# Antibody Fv designs against a glutaredoxin domain-containing protein

The target was a glutaredoxin domain-containing protein from Pentapetalae.

Target sequence: MTTVRALLSENPAVIFSKTTCCISHSIISLIRKFGANPIIYELDELANGDGIEEELMELGCSPSVPAVFIGKKLVGGCNI

Starting Fv, numbered sequentially along each chain: VH: QVQLQQWGAGLLKPSETLSLTCGVYGESVIGYYWSWVRQPPGKRLEWIGEILRAEWTDYHPSLKSRVTISLDMSKNQFSLNLTSVTAADTAVYFCARDKAGIGGGFDPWGQGTLVTVSS VL: DIQMTQSPSFVSASVGDRVTITCRASQGGLIIIAWYQQKPGKAPKLVIYAQDILQSGVPSRFSGSGSGTEFTLTISSLQPEDFATYYCQHILYPSSFGQGTKLEIK

In silico complex, binder last:
């Protein structure tokens, strides 16, 4: 199980981001509108952040963040 | 502008395998979900499944034992295989892209392929 | 799994009328809704996504709303090209569509 998949299994709404990158309040508000409280992972603050970033890029996220998952589905981000 | 065109055999006998292909033009298949949807005559749309990348697939529970969706990055195509067809599988089959952005939705769609399974 | 039920199944209306179509989820939870227009012999066309966001190129007379288990599509002033069948879709796994609402000219 990849690190991304493990994190997705723990929470119904997940946002991967960096403290130096944009997450708009509008993204957070939309996720809450859909019935979930998102958890935000700031990759530049995580010891394994580079590994997670590589996993996201393998899924087609370019740039890697922000990447938005709702119900384990990648539903938004800079590329998708 | 992204365009989808689909092809494959439209007339099958019971127990055969339905095989459809959707070509993606104007954009790469990488970074999007690609979906198959069917519509039996006069009935509602029915989601079959989707693929993001190899081994990142989800299928409708009622079909998952018979369905495979595949992505061919070199040809910029994705495909649907549905095994052991019966008359109940007669429908118009559509491919679609799940568009980027929060909240999704399918845009664009392929032109549709009527698949008839003889009884 | 969430089932979507549309009401009404059928609407007879005149050009210029305001029309509202409702889609109800069988249970609460994570729900993301898209709305589609489909004309005979054609693929569906995306109208609204994320409950209430208008798809690019769709006229502003279309709007979406709703929360919880009840969602609506509204056409504020019906035009001749709007006569079609409309479907809602729950987009999360497993995805499902409502049974459709056929909008016909009176």

All structures and binding effects described here came from computer prediction, not from experiment.

## Design 1

Phenylalanine in place of heavy Arg53, with serine in place of light Ile91, was computed to be unfavorable. The arginine had hydrogen-bonded to the backbone of target Glu58 and rested against Leu59. The ring lay on target Leu59 and Gly60 but could not make that bond, and heavy Leu52 lost contact with Leu59. Light position 91 only grazed target Lys73 with either residue. The starting Fv remained the template.

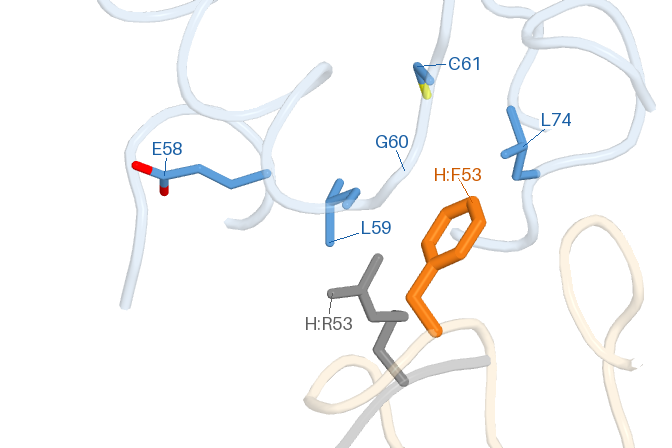
Phenylalanine in place of heavy Arg53 near target Glu58, Leu59 and Gly60, with the old side chain gray, the new one orange and target residues blue. Only one of the repeated predictions is pictured each time, with dashes for its possible hydrogen bonds; the description keeps to bonds found in a majority of the models.

## Design 2

With phenylalanine in place of heavy Leu52 and asparagine in place of light Gln51, predicted affinity was lower. The leucine had packed against target Leu59, whereas the bulkier ring met Leu74 instead, perhaps fitting the original space poorly. Light Asn51 kept the contact with target Phe34. Neither mutation was retained.

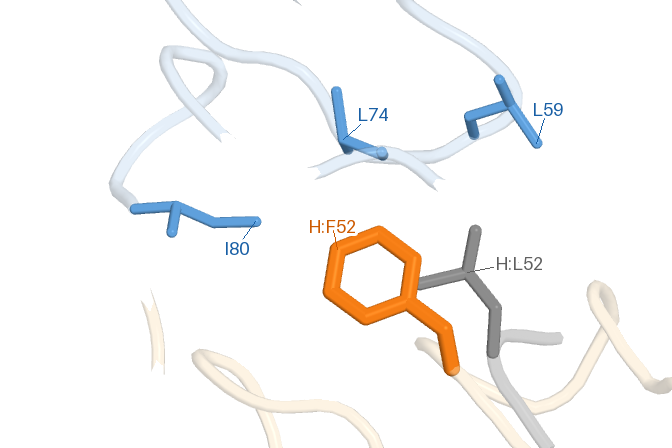
Phenylalanine in place of heavy Leu52, with target Leu59 and Leu74.

## Design 3

Histidine in place of heavy Arg53 and tryptophan in place of light Ala50 were predicted to be tolerated, with no clear gain. The histidine stayed on target Leu59 without bonding to Glu58. The tryptophan spread across target Leu30, Phe34 and Val75 but lost alanine's backbone hydrogen bond to Lys33, while light Ile91 gained one to target Lys73. Gains and losses may have canceled, and the template stood.

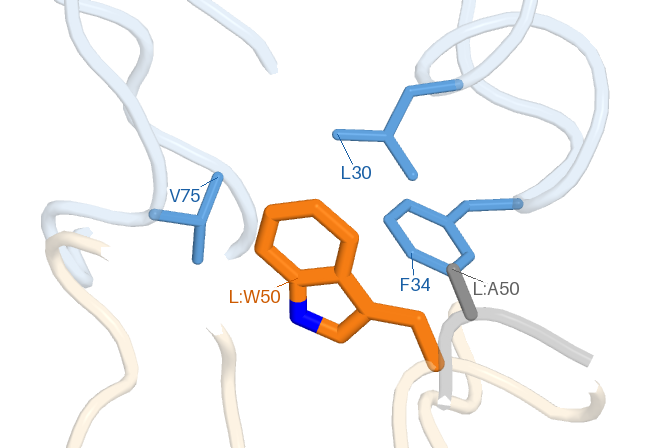
Tryptophan in place of light Ala50, with target Leu30, Phe34 and Val75.

## Design 4

Arginine in place of light Gly29, together with proline in place of light Ile32, came out far behind in the prediction. The glycine had brushed target Phe34, and the isoleucine had packed against it. Neither new residue could be placed reliably, so the cause was uncertain. Losing a flexible glycine while adding a rigid proline may have distorted CDR-L1. Both were dropped.

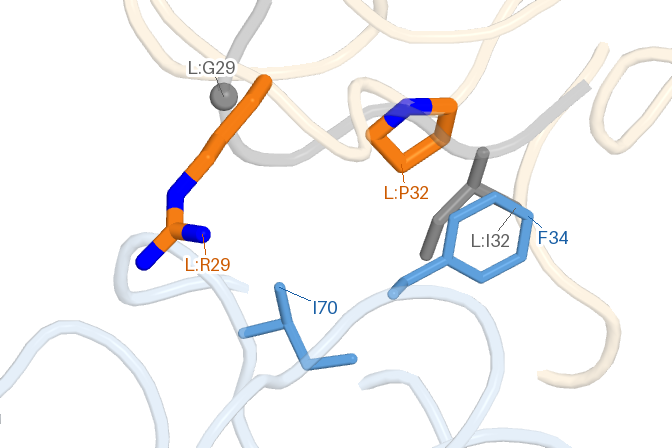
Arginine in place of light Gly29 and proline in place of light Ile32, with target Phe34 and Ile70.

## Design 5

A design with glycine in place of heavy Tyr33 and alanine in place of light Gly29 was predicted to bind more weakly. The tyrosine had covered target Lys73 and Leu74 and hydrogen-bonded to the Leu74 backbone. Glycine supplied none of this, probably the larger loss, since light position 29 gave up only a faint touch on target Phe34. The template was unchanged.

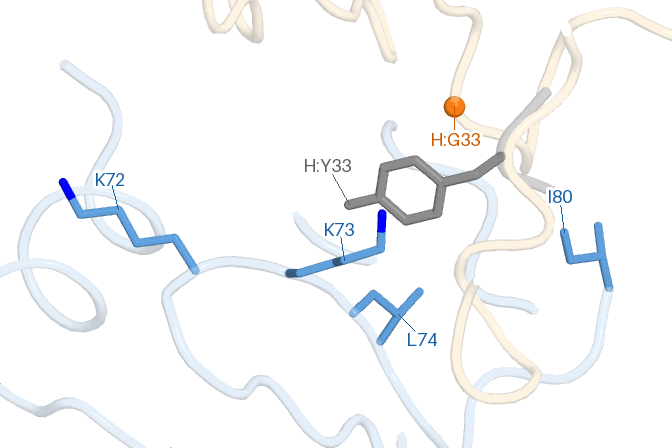
Glycine in place of heavy Tyr33, with target Lys73 and Leu74.

## Design 6

Predicted affinity held level with lysine in place of heavy Arg53 and isoleucine in place of light Leu92. Also long and positively charged, lysine reproduced the bond to target Glu58 and the packing on Leu59. Light position 92 shifted from target Ile70 to Gly71, while heavy Ile102 picked up Ile70 and heavy Leu52 lost target Leu59. The pair was not adopted.

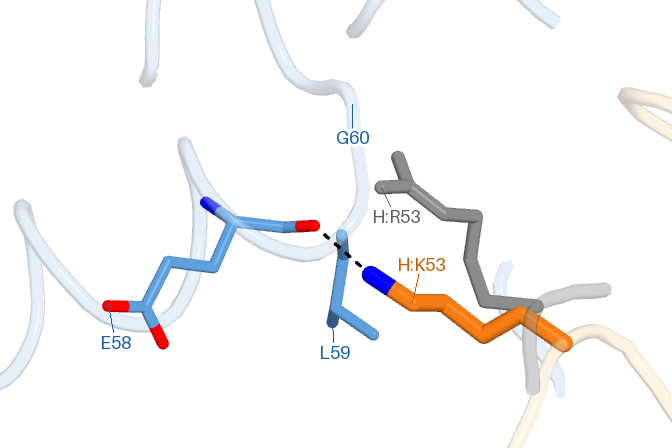
Lysine in place of heavy Arg53, with target Glu58 and Leu59.

## Design 7

Asparagine in place of heavy Tyr32 and histidine in place of light Gln51 came out ahead in the prediction. The tyrosine had scarcely reached target Ile80, and the asparagine made no stable contact. Like glutamine, the histidine lay against target Phe34. Its flat ring may have suited that aromatic neighbor better, although the contacts did not establish this. This design became the template.

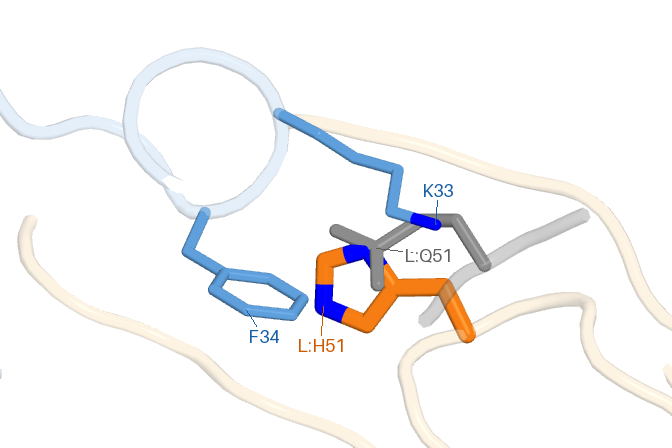
Histidine in place of light Gln51, with target Lys33 and Phe34.

## Design 8

Glutamate in place of heavy Asp58, with proline in place of light Ile53, was predicted to be advantageous. Both acids formed a salt bridge with target Arg5, and light position 53 remained at the fringe of target Lys33. The contacts therefore left the gain unexplained, though a longer acid or a stiffer CDR-L2 might have helped. Both mutations joined the template.

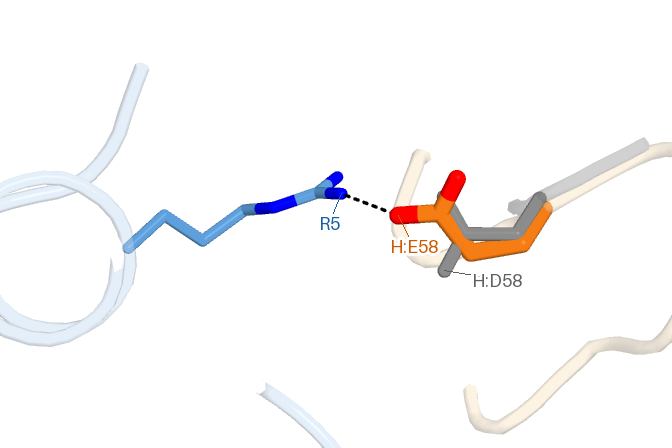
Glutamate in place of heavy Asp58, with target Arg5.

## Design 9

Methionine in place of heavy Leu52 and tyrosine in place of light Leu30 left predicted affinity about the same. The flexible, nonpolar methionine preserved packing on target Leu59. The tyrosine kept leucine's contacts with target Pro12, Ala36 and Ile70, adding Ala13 and a hydrogen bond to the Asn37 backbone. The extra contacts brought no evident net benefit, and the template stayed.

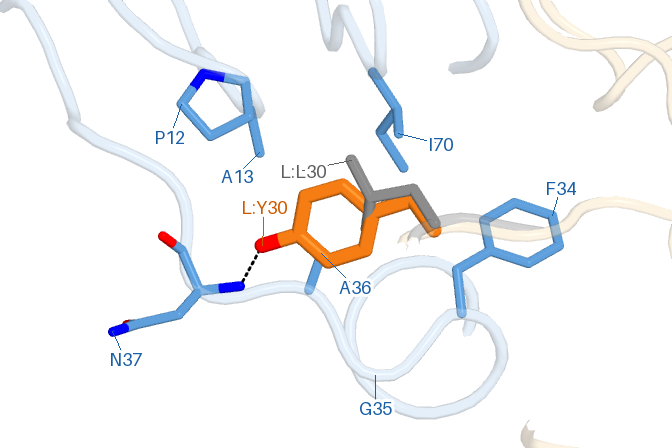
Tyrosine in place of light Leu30, with target Pro12, Ala13, Ala36, Asn37 and Ile70.

## Design 10

Leucine in place of heavy Trp56, alongside arginine in place of light Ala50, was predicted to be severely damaging. The tryptophan had spanned target Val4, Arg5, Leu8, Leu59 and Phe69, while the smaller leucine reached only Arg5 and Leu59. Light Arg50 kept alanine's contacts and added target Leu30, though it brought positive charge near Lys33. Uncovering the largely hydrophobic patch seemed the likelier cause. Both mutations were discarded.

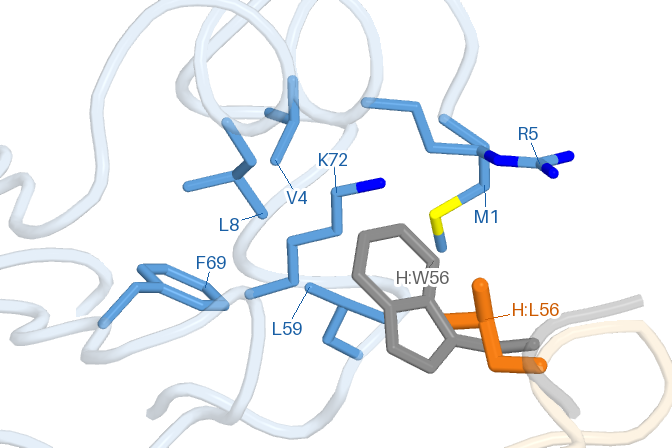
Leucine in place of heavy Trp56, with target Val4, Arg5, Leu8, Leu59 and Phe69.

## Design 11

Asparagine in place of light His51 and serine in place of light Ile91 lowered predicted affinity. The histidine had packed on target Lys33 and Phe34, which the shorter asparagine hardly reached, and light Ala50 also lost Phe34. Serine kept the backbone bond to target Lys73 but not isoleucine's packing. New heavy-chain hydrogen bonds to target Arg5, Lys72 and Leu74 apparently did not compensate, and the template was kept.

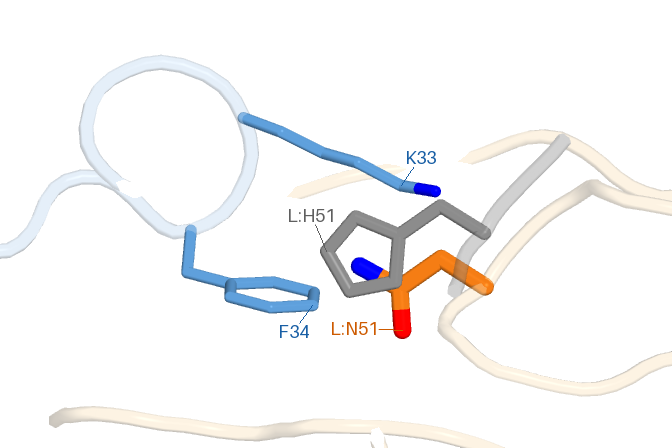
Asparagine in place of light His51, with target Lys33 and Phe34.

## Design 12

The prediction put tyrosine in place of heavy Gly31, combined with glycine in place of light Asp52, far behind the template. Heavy Gly31 had skimmed target Leu59 and Gly60, but tyrosine found no lasting contact. Removing the aspartate broke a salt bridge to target Lys33. Elsewhere some contacts formed, while heavy-chain contacts with target Arg5, Leu59 and Leu74 were lost. Either mutation could have been responsible, and neither was kept.

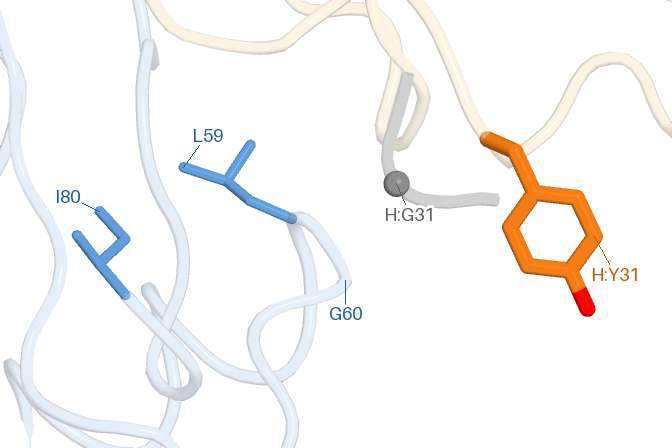
Tyrosine in place of heavy Gly31, with target Leu59 and Gly60.

## Design 13

With glutamine in place of both heavy Trp56 and light His51, the Fv was predicted to bind much more weakly. Of the tryptophan's broad patch, polar Gln56 retained only target Leu59, and heavy Glu55 lost its backbone bond to target Arg5. Light Gln51 still packed on target Lys33 and Phe34, pointing to the missing indole ring as the main cost. The template did not change.

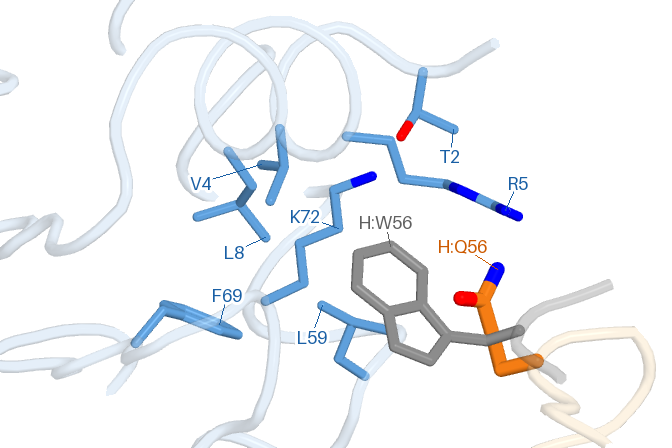
Glutamine in place of heavy Trp56, with target Val4, Arg5, Leu8, Leu59 and Phe69.

## Design 14

Glycine in place of heavy Glu55 and asparagine in place of light His51 were computed to be unfavorable. The backbone bond from heavy position 55 to target Arg5 faded to a slight touch, possibly because glycine loosened the loop. Asparagine again fell short of packing on target Lys33 and Phe34. Both were set aside.

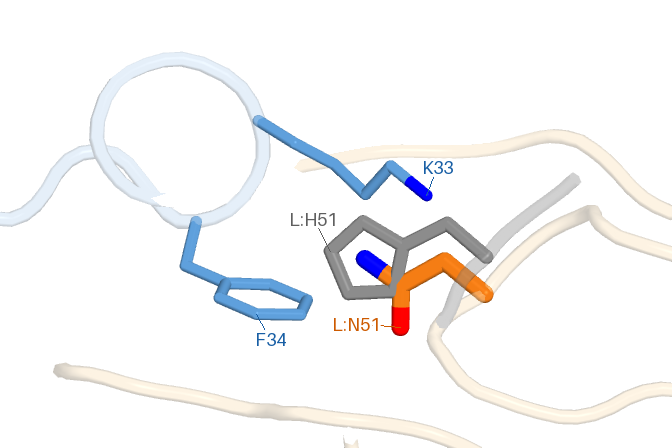
Asparagine in place of light His51, with target Lys33 and Phe34.

## Design 15

Predicted affinity was much lower with phenylalanine in place of heavy Arg53 and methionine in place of light Leu92. The ring lost both the bond to target Glu58 and the packing on Leu59, and heavy Glu55 no longer bonded to target Arg5. Methionine matched leucine's contacts with target Ile70 and Lys73, suggesting that the trouble lay in CDR-H2. The pair was not carried forward.

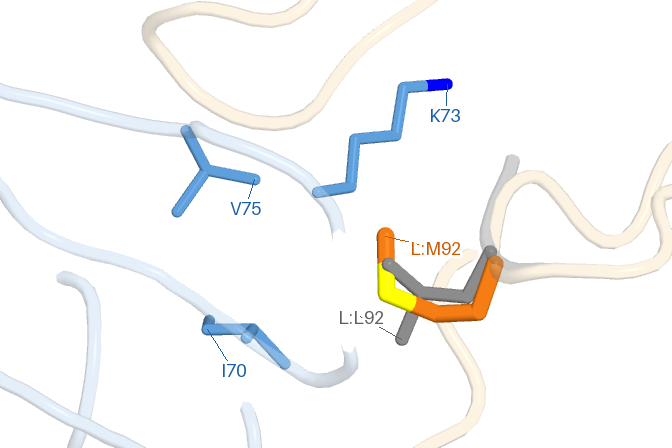
Methionine in place of light Leu92, with target Ile70 and Lys73.

## Design 16

Threonine in place of heavy Trp56, with glutamate in place of heavy Gly101, was computed to be strongly unfavorable. The small threonine held none of the tryptophan's contacts. CDR-H3 also rearranged: Glu101 took over Gly103's backbone bond to target Val75, and heavy Ile102 settled on target Ile27, Leu30 and Phe34. These contacts apparently could not replace the lost ring, and the template remained.

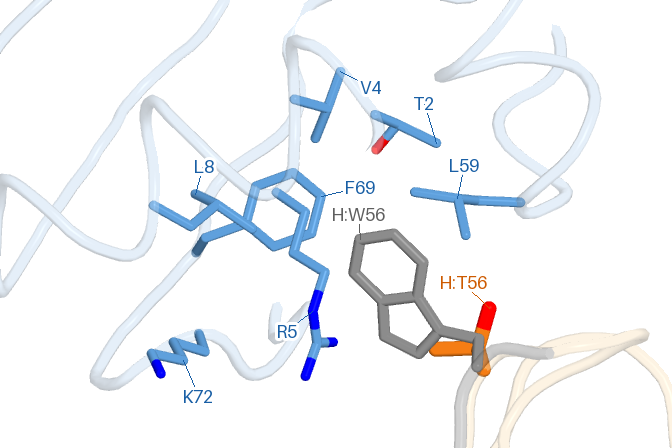
Threonine in place of heavy Trp56, with target Val4, Arg5, Leu8, Leu59 and Phe69.

## Design 17

Tyrosine in place of heavy Glu50 and glutamate in place of light Ala50 were predicted to be highly damaging. The neutral tyrosine gave up a salt bridge to target Lys73 and merely grazed Lys72. Other contacts with target Lys73, Leu74 and Val75 disappeared, although bonds formed to Lys72 and Arg5. Light Glu50 kept alanine's contacts, so the lost charge pair was the more plausible cause. Neither mutation was adopted.

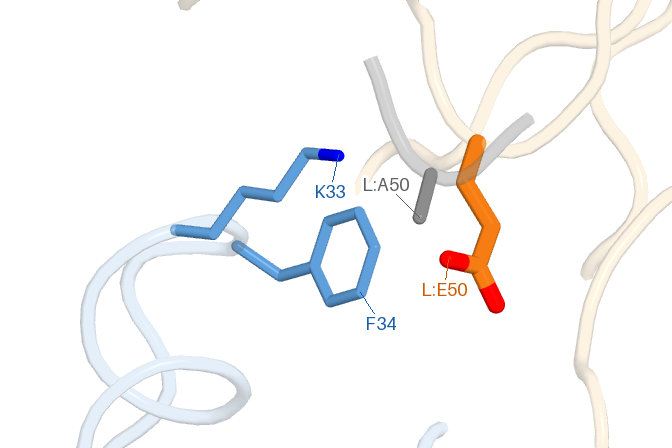
Glutamate in place of light Ala50, with target Lys33 and Phe34.

## Design 18

Isoleucine in place of heavy Leu52 and serine in place of heavy Ile102 were predicted to make the Fv bind more tightly. Isoleucine maintained packing on target Leu59, and position 102 only brushed target Val75 before and after. New backbone hydrogen bonds linked heavy Thr57 to target Arg5 and heavy Gly101 to target Leu74. The loops may have seated better, though both bonds had also appeared in design 11. This design became the template.

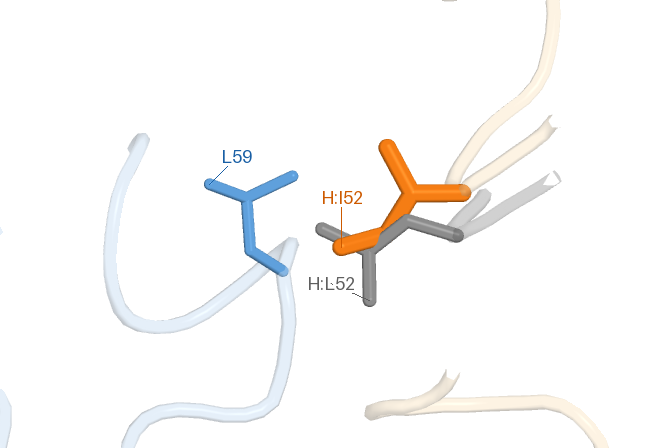
Isoleucine in place of heavy Leu52, with target Leu59.

## The resulting Fv

Design 18 was the best overall, with a confidently modelled interface and far higher predicted affinity than the start. It carried heavy Asn32, Ile52, Glu58 and Ser102, and light His51 and Pro53. These arrived in pairs, so none could be credited alone.

Final sequence: VH: QVQLQQWGAGLLKPSETLSLTCGVYGESVIGNYWSWVRQPPGKRLEWIGEIIRAEWTEYHPSLKSRVTISLDMSKNQFSLNLTSVTAADTAVYFCARDKAGSGGGFDPWGQGTLVTVSS VL: DIQMTQSPSFVSASVGDRVTITCRASQGGLIIIAWYQQKPGKAPKLVIYAHDPLQSGVPSRFSGSGSGTEFTLTISSLQPEDFATYYCQHILYPSSFGQGTKLEIK

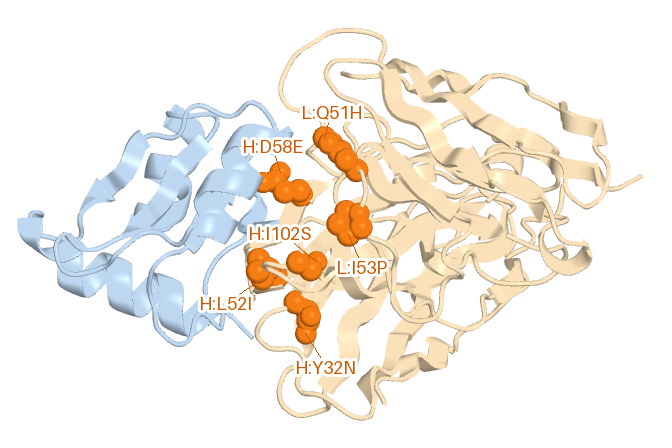
The whole final complex, with the target pale blue, the binder pale orange and side chains that differ from the start as orange spheres.

## What the predictions favored

The predictions favored a large aromatic at heavy position 56, covering target Val4, Arg5, Leu8 and Leu59. Every design lacking this tryptophan fell far behind. Nearby, target Leu59 was best served by an aliphatic residue at heavy 52 and arginine, or possibly lysine or histidine, at heavy 53. Designs with phenylalanine at either position fared worse.

Acids met the target's positive charges: heavy Glu50 and Asp98 at Lys73, heavy Glu58 at Arg5, and light Asp52 at Lys33. Heavy Tyr33 covered target Lys73 and Leu74, while heavy Gly101 and Gly103 bonded to the backbone of that strand. On the light chain, the predictions favored nonpolar Leu30, Ile32, Ile91 and Leu92 around target Phe34, Ile70 and Lys73, with His51 against Phe34.

Mutations to avoid, each seen only alongside another, included removing heavy Tyr33, Glu50 or Glu55 or light Asp52, and putting asparagine at light 51, serine at light 91 or proline at light 32. Enlarging heavy Gly31 or light Gly29 also accompanied predicted losses. The gains came with the main anchors intact, and added contacts alone did not ensure higher predicted affinity.